Side-chain swaps in a minibinder against a PqqD family protein

The target was a PqqD family protein from the Bacillus cereus group.

Target sequence: MIEKYQIASHLIMRENDAALFDSSTFQIMKFNPTGFNLLLYLQKKECSFDEYREFANAQGISEEDFSSFFKKCLNQGIILLSKE

Starting binder sequence: NPLKKILKESPKAFKKVEKLDKKGKYSIRKYQMKAFKVLVKRIKKRYSKKEAKKTIKALRKRADKFTVIGLGGLKDEF

Folding the sequences together gives this model.
Amino acid sequence: MIEKYQIASHLIMRENDAALFDSSTFQIMKFNPTGFNLLLYLQKKECSFDEYREFANAQGISEEDFSSFFKKCLNQGIILLSKE
Amino acid sequence: NPLKKILKESPKAFKKVEKLDKKGKYSIRKYQMKAFKVLVKRIKKRYSKKEAKKTIKALRKRADKFTVIGLGGLKDEF
Repeated sequence: MIEKYQIASHLIMRENDAALFDSSTFQIMKFNPTGFNLLLYLQKKECSFDEYREFANAQGISEEDFSSFFKKCLNQGIILLSKE
Repeated sequence: NPLKKILKESPKAFKKVEKLDKKGKYSIRKYQMKAFKVLVKRIKKRYSKKEAKKTIKALRKRADKFTVIGLGGLKDEF
């Protein structure tokens, strides 16, 4: 069974603003363009860790920057582990 | 807790705002503030004047906060 990750379903994504709205806290979260593009990718499809990392690498994002971003998004509940 | 209960209705308030934004032109802040108005009406309908005032103030305080998340710190401009 391969782990897959997704954007938390209570988050509302607005592409033109590079931002998410968290309906559970009623707060806006802003991202830089590079980070938001990683979230847009995950919004379109659930990804394994390796698949997501490979996408980030293809965007020119270092392993360290990706790992830090991914960990932060997990810790803040923006990205969640899915199970099939 | 009135704030906690009202926050559970936030997704429905956003659904109402989505119907108003037929062309998809609202910014995320406009979405938030339109949804805020929907929730304010519900708060005033359900709670005493004192509790409604307190709850609206708390909801507005949340709405005015930002979380900023950048890849590689703040490498890119916001």

All structures and outcomes described here were predicted by computation, and none was measured experimentally.

The first variant combined I28Y, F36W and D76Q. In the starting design, the initial baseline, binder I28 nestled among target R14, D17, A19, L20, F21 and I28, binder F36 touched target F26, and binder D76 hydrogen-bonded to target T34. Together the swaps worsened predicted binding. The tyrosine reached target K30 but left L20 and F21, and the glutamine made no lasting contact. Either loss could have mattered.

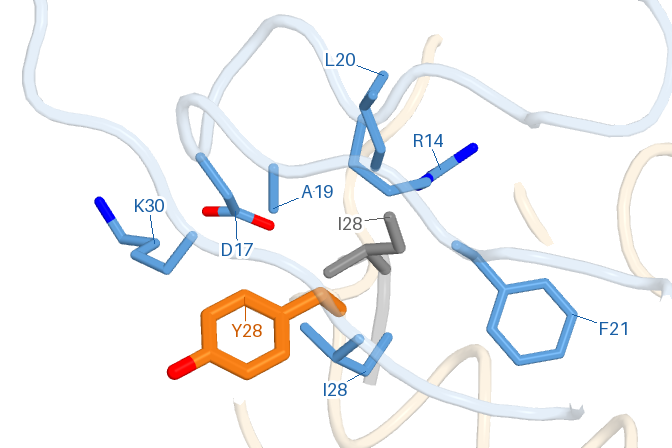
Close-up of I28Y, with the old side chain gray, the new one orange and target residues, including L20, F21 and K30, blue. In every panel, a dashed line is a polar contact in that particular model; the discussion ignores those that don't recur across predictions.

The F14Y, Y31N and A35G variant altered residues that touched target I12 and F21, R14, and F26, respectively. It was a far weaker binder in the prediction. No reliable bound arrangement emerged, so contacts could not explain why, but asparagine and glycine both favor helices poorly and may have unsettled the binder's second helix.

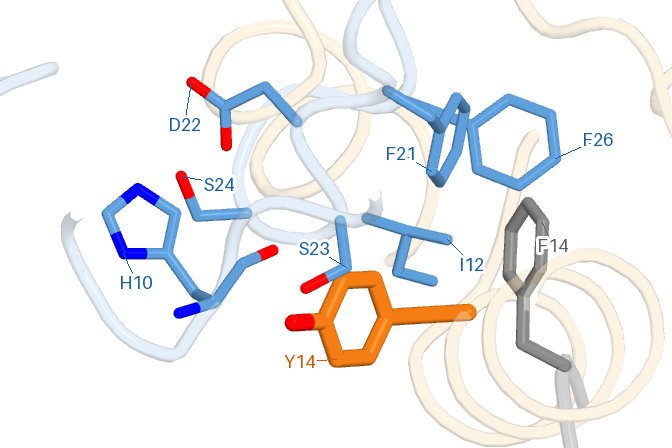
F14Y, overlaid on the baseline pose, near target I12, F21 and S23.

F36W was paired with I69H, in the binder's strand, where isoleucine lay against target F31 and shared backbone hydrogen bonding with target K30. The computed effect on binding was negligible, and the baseline stayed. The tryptophan still met target F26. The histidine added contacts with target M29, N32 and Q76, perhaps offset by binder D76 losing its hydrogen bonds to target T34.

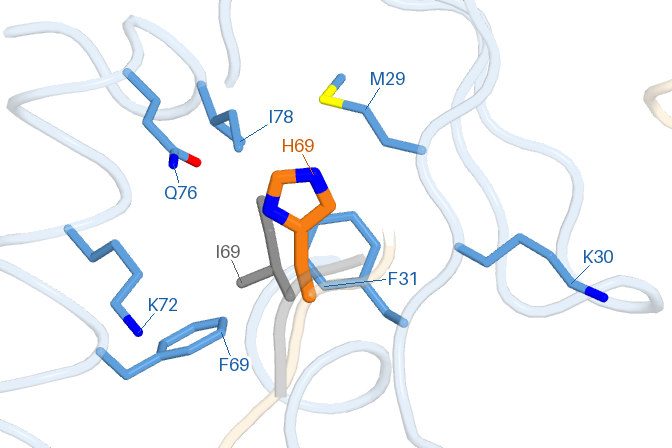
I69H beside target M29, F31 and Q76.

F14W enlarged a ring resting on target I12 and F21, while E77N changed a loop residue that grazed target P33. The pair improved predicted binding and entered the baseline. The tryptophan also reached target R14, although binder D21 lost its salt bridge there, and the asparagine stayed peripheral. The broader ring or the removed charge may have helped.

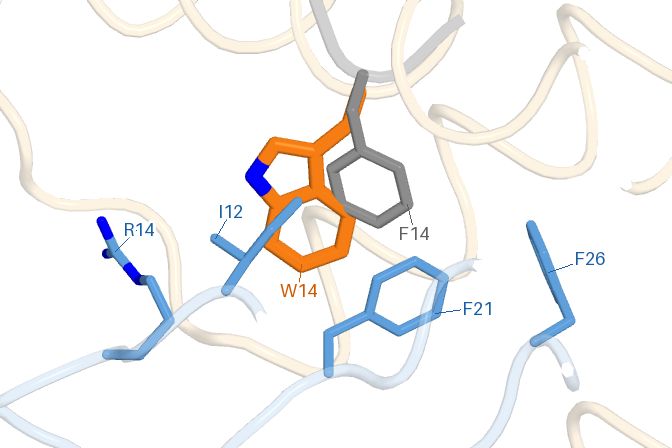
F14W with target I12, R14 and F21.

The I28H, F66L and L71F variant changed the nestled isoleucine, a phenylalanine touching target I28, and a leucine seated among target T34, G35, L38, I61, D65 and F69. It was predicted to bind much more weakly than the baseline. The histidine gained several hydrogen bonds, while binder F71 lost target G35, L38 and a backbone bond to N32. Burying a polar ring may have cost more than those new bonds repaid, or phenylalanine may have fitted the leucine's site poorly.

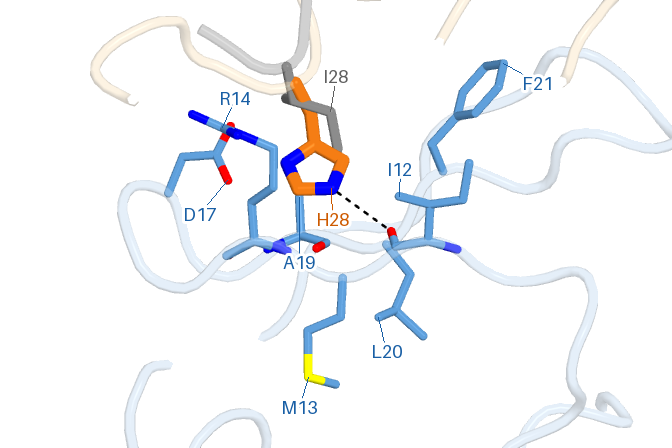
I28H among target I12, R14, D17 and A19.

I28Y returned alongside P11N and T67I. The binder's proline had touched target S23, and its threonine target M29. This set sharply worsened modelled binding. Binder N11 made only glancing contact, and I67 preserved the strand pairing. The tyrosine again lacked the isoleucine's contacts with target L20 and F21, suggesting that its ring could not settle into the same space.

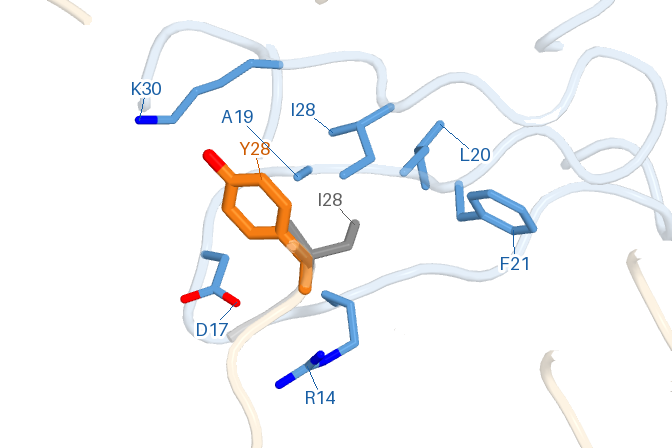
I28Y with target A19, L20, F21 and I28.

L59H and L71Y replaced two binder leucines, one against target F26 and the other in the site around target L38 and F69. The predicted effect was strongly unfavorable. The variant could not be placed on the target with confidence, leaving no contacts to interpret. Both swaps put rings with polar groups into hydrophobic surroundings, a plausible cost.

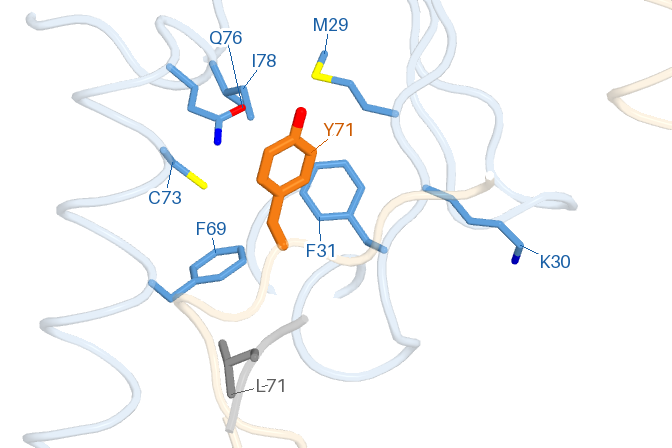
L71Y, overlaid on the baseline pose, near target F31, F69 and C73.

The P11Q, F36R and L59F variant changed one contact with target S23 and two with target F26. It was modelled as a weaker binder than the baseline. The glutamine found no steady partner. Binder R36 and F59 still touched target F26, but binder Q32 no longer packed there, hinting that the cluster around that ring had been disturbed.

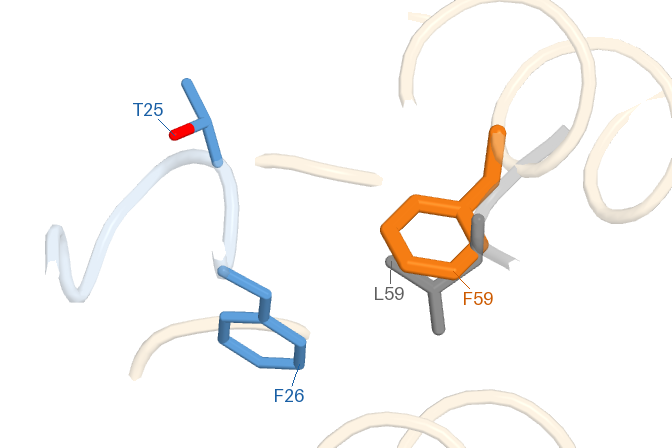
L59F beside target T25 and F26.

P11F replaced the proline on target S23, and F66M the ring on target I28. These swaps improved predicted binding and were carried forward. Binder F11 added target I12, while M66 added target K30. An aromatic ring probably covered the nonpolar I12 better than the amides tried earlier, although its contribution was not separated from the methionine's.

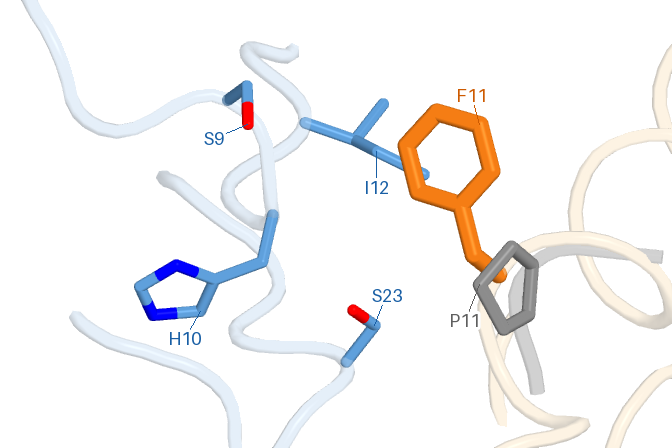
P11F with target H10, I12 and S23.

W14F, Y31L and F36Y came next. The binder's tryptophan had spanned target I12, R14 and F21, its tyrosine had touched target R14, and its phenylalanine target F26. The computed effect was favorable, making this the baseline. Binder L31 and Y36 kept the old partners. The restored F14 released target R14, which formed a salt bridge with binder E18, and binder K15 and R29 gained packing. The benefit may have come from these neighbors adjusting.

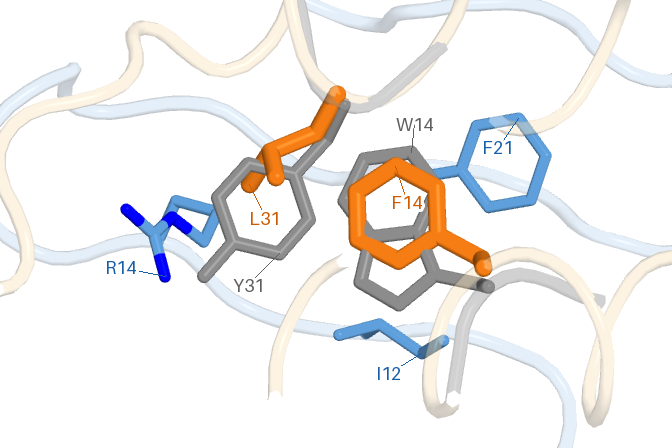
W14F and Y31L with target I12, R14 and F21.

The F14Y and D76Q variant altered the ring on target I12 and F21 and the aspartate hydrogen-bonded to target N32 and T34. Predicted to be neither stronger nor weaker, it was not kept. The tyrosine held both contacts, while the glutamine only brushed target N32. This tolerance cast suspicion on Y31N or A35G in the earlier F14Y variant, though the baseline had since changed.

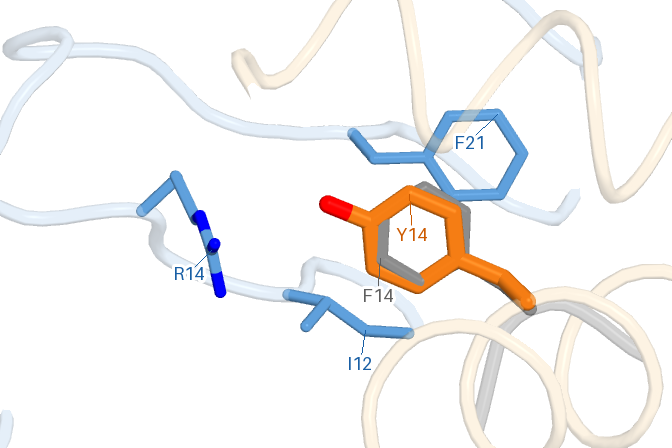
F14Y beside target I12, R14 and F21.

F14V and K15F changed two residues touching target I12, and L71K changed the leucine seated by target L38 and F69. The combination greatly worsened predicted binding. The valine retained its partners, but binder F15 and K71 had no stable ones, and binder D76 and F78 also lost contacts. A charged lysine was probably too costly to bury in the leucine's site, loosening the loop.

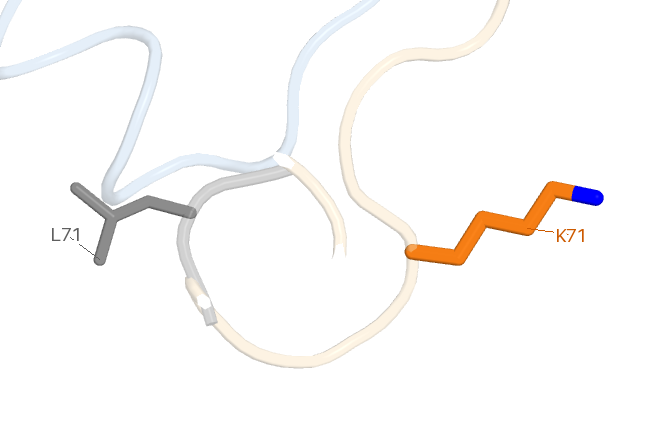
L71K, with the baseline binder overlaid on the variant's pose.

I28A shortened the isoleucine lying against target L20, F21 and their neighbors. With it came V68F, at a residue skimming target K30, and D76E, at the partner of target N32 and T34. The expected effect on binding was essentially nil, and the baseline stood. The alanine shed much packing but kept its backbone bond to target D17. Binder F68 rested on target K30, and binder E76 bonded to target T34. Either the other swaps compensated, or the isoleucine's packing mattered less than its extent suggested.

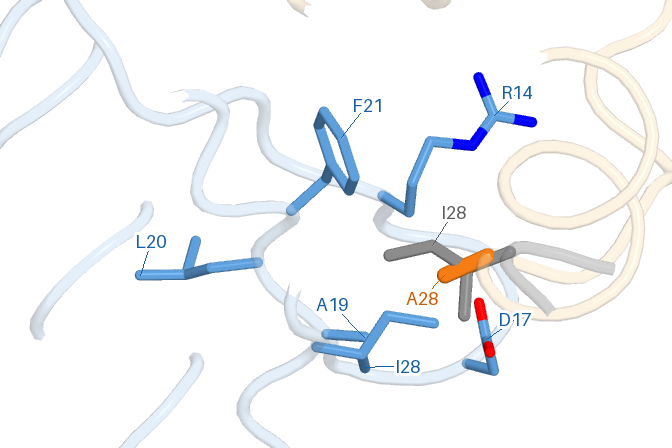
I28A among target R14, D17, L20 and F21.

The D76K and N77F variant reversed that aspartate's charge and enlarged a residue at the fringe of target N32 and P33. Its predicted binding roughly matched the baseline, which was retained. The lysine formed a salt bridge with target D65, and binder F77 took over target F31 and N32 from binder F78. The tail apparently traded one set of contacts for an equivalent one.

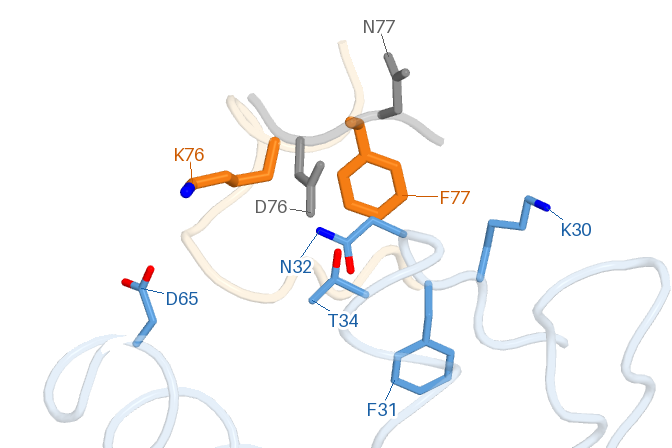
D76K and N77F with target F31, N32 and D65.

F14L removed the ring on target I12 and F21, and D21L replaced an aspartate then scarcely touching target R14. Modelled binding became far worse. Binder L14 left both partners, and although binder L21 reached target I12 and R14, binder S10 and F11 lost contacts. The first helix may have shifted without its aromatic support.

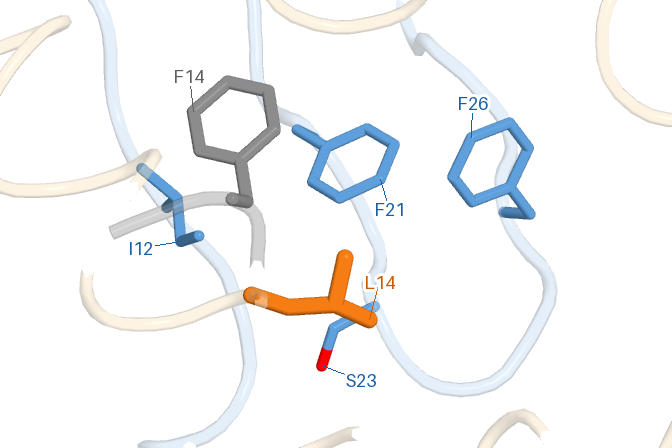
F14L near target I12, F21 and S23.

G24N changed a loop glycine lightly touching target R14 and N16, and R29N an arginine lying on target I28. The computed effect was neutral, and neither swap was adopted. Binder N24 gained a hydrogen bond to target R14, possibly balanced by diminished contacts at binder N29 and D76.

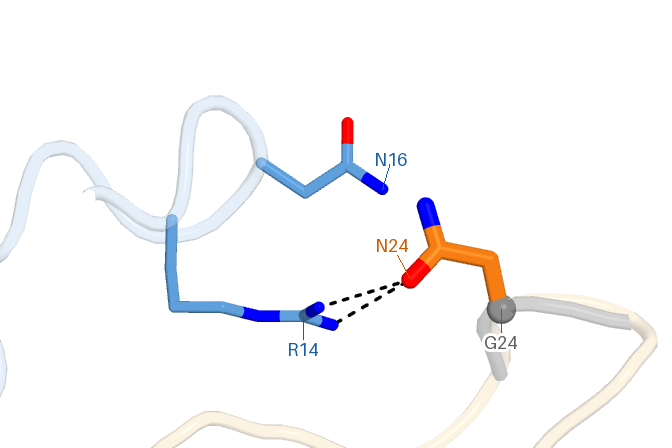
G24N with target R14 and N16.

The best design overall carried P11F, Y31L, F36Y, F66M and E77N, with position 14 back at phenylalanine. It was predicted to bind far better than the starting design, with a confidently modelled interface.

Final binder sequence: NPLKKILKESFKAFKKVEKLDKKGKYSIRKLQMKAYKVLVKRIKKRYSKKEAKKTIKALRKRADKMTVIGLGGLKDNF

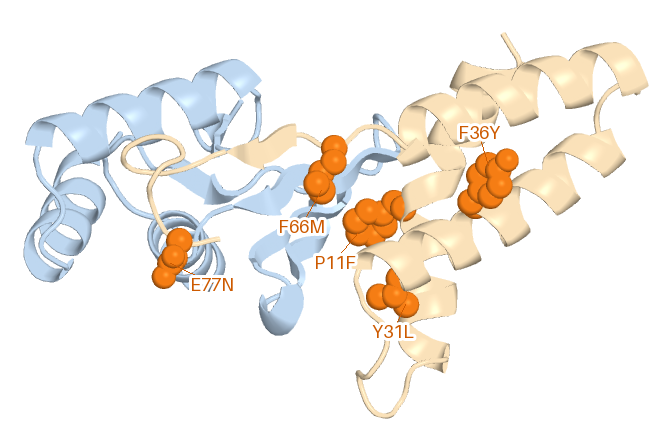
The final complex, with the target pale blue, the binder pale orange and side chains differing from the start as orange spheres.

The predictions favored a binder that covered several nonpolar patches with well-fitted side chains. Leucine suited binder position 71, against target L38, I61 and F69. Every variant placing phenylalanine, tyrosine or lysine there fared far worse, always alongside other swaps. Near target I12 and F21, the predictions favored an aromatic ring at binder position 14 over valine or leucine, and phenylalanine at 11 over an amide. At binder position 28, isoleucine served and alanine was tolerated, whereas tyrosine and histidine appeared only in variants predicted to bind more weakly.

The favored designs also surrounded target F26 with binder Q32, A35, L39, L59, A63 and an aromatic residue at 36, and paired the backbone of binder T67 and I69 with the target strand around K30. Binder positions 24, 29, 76 and 77 accepted varied chemistry. On these predictions, the things to avoid were charge or extra bulk in the fitted sites at 28 and 71, and reliance on added hydrogen bonds or salt bridges, which repeatedly appeared without any net gain.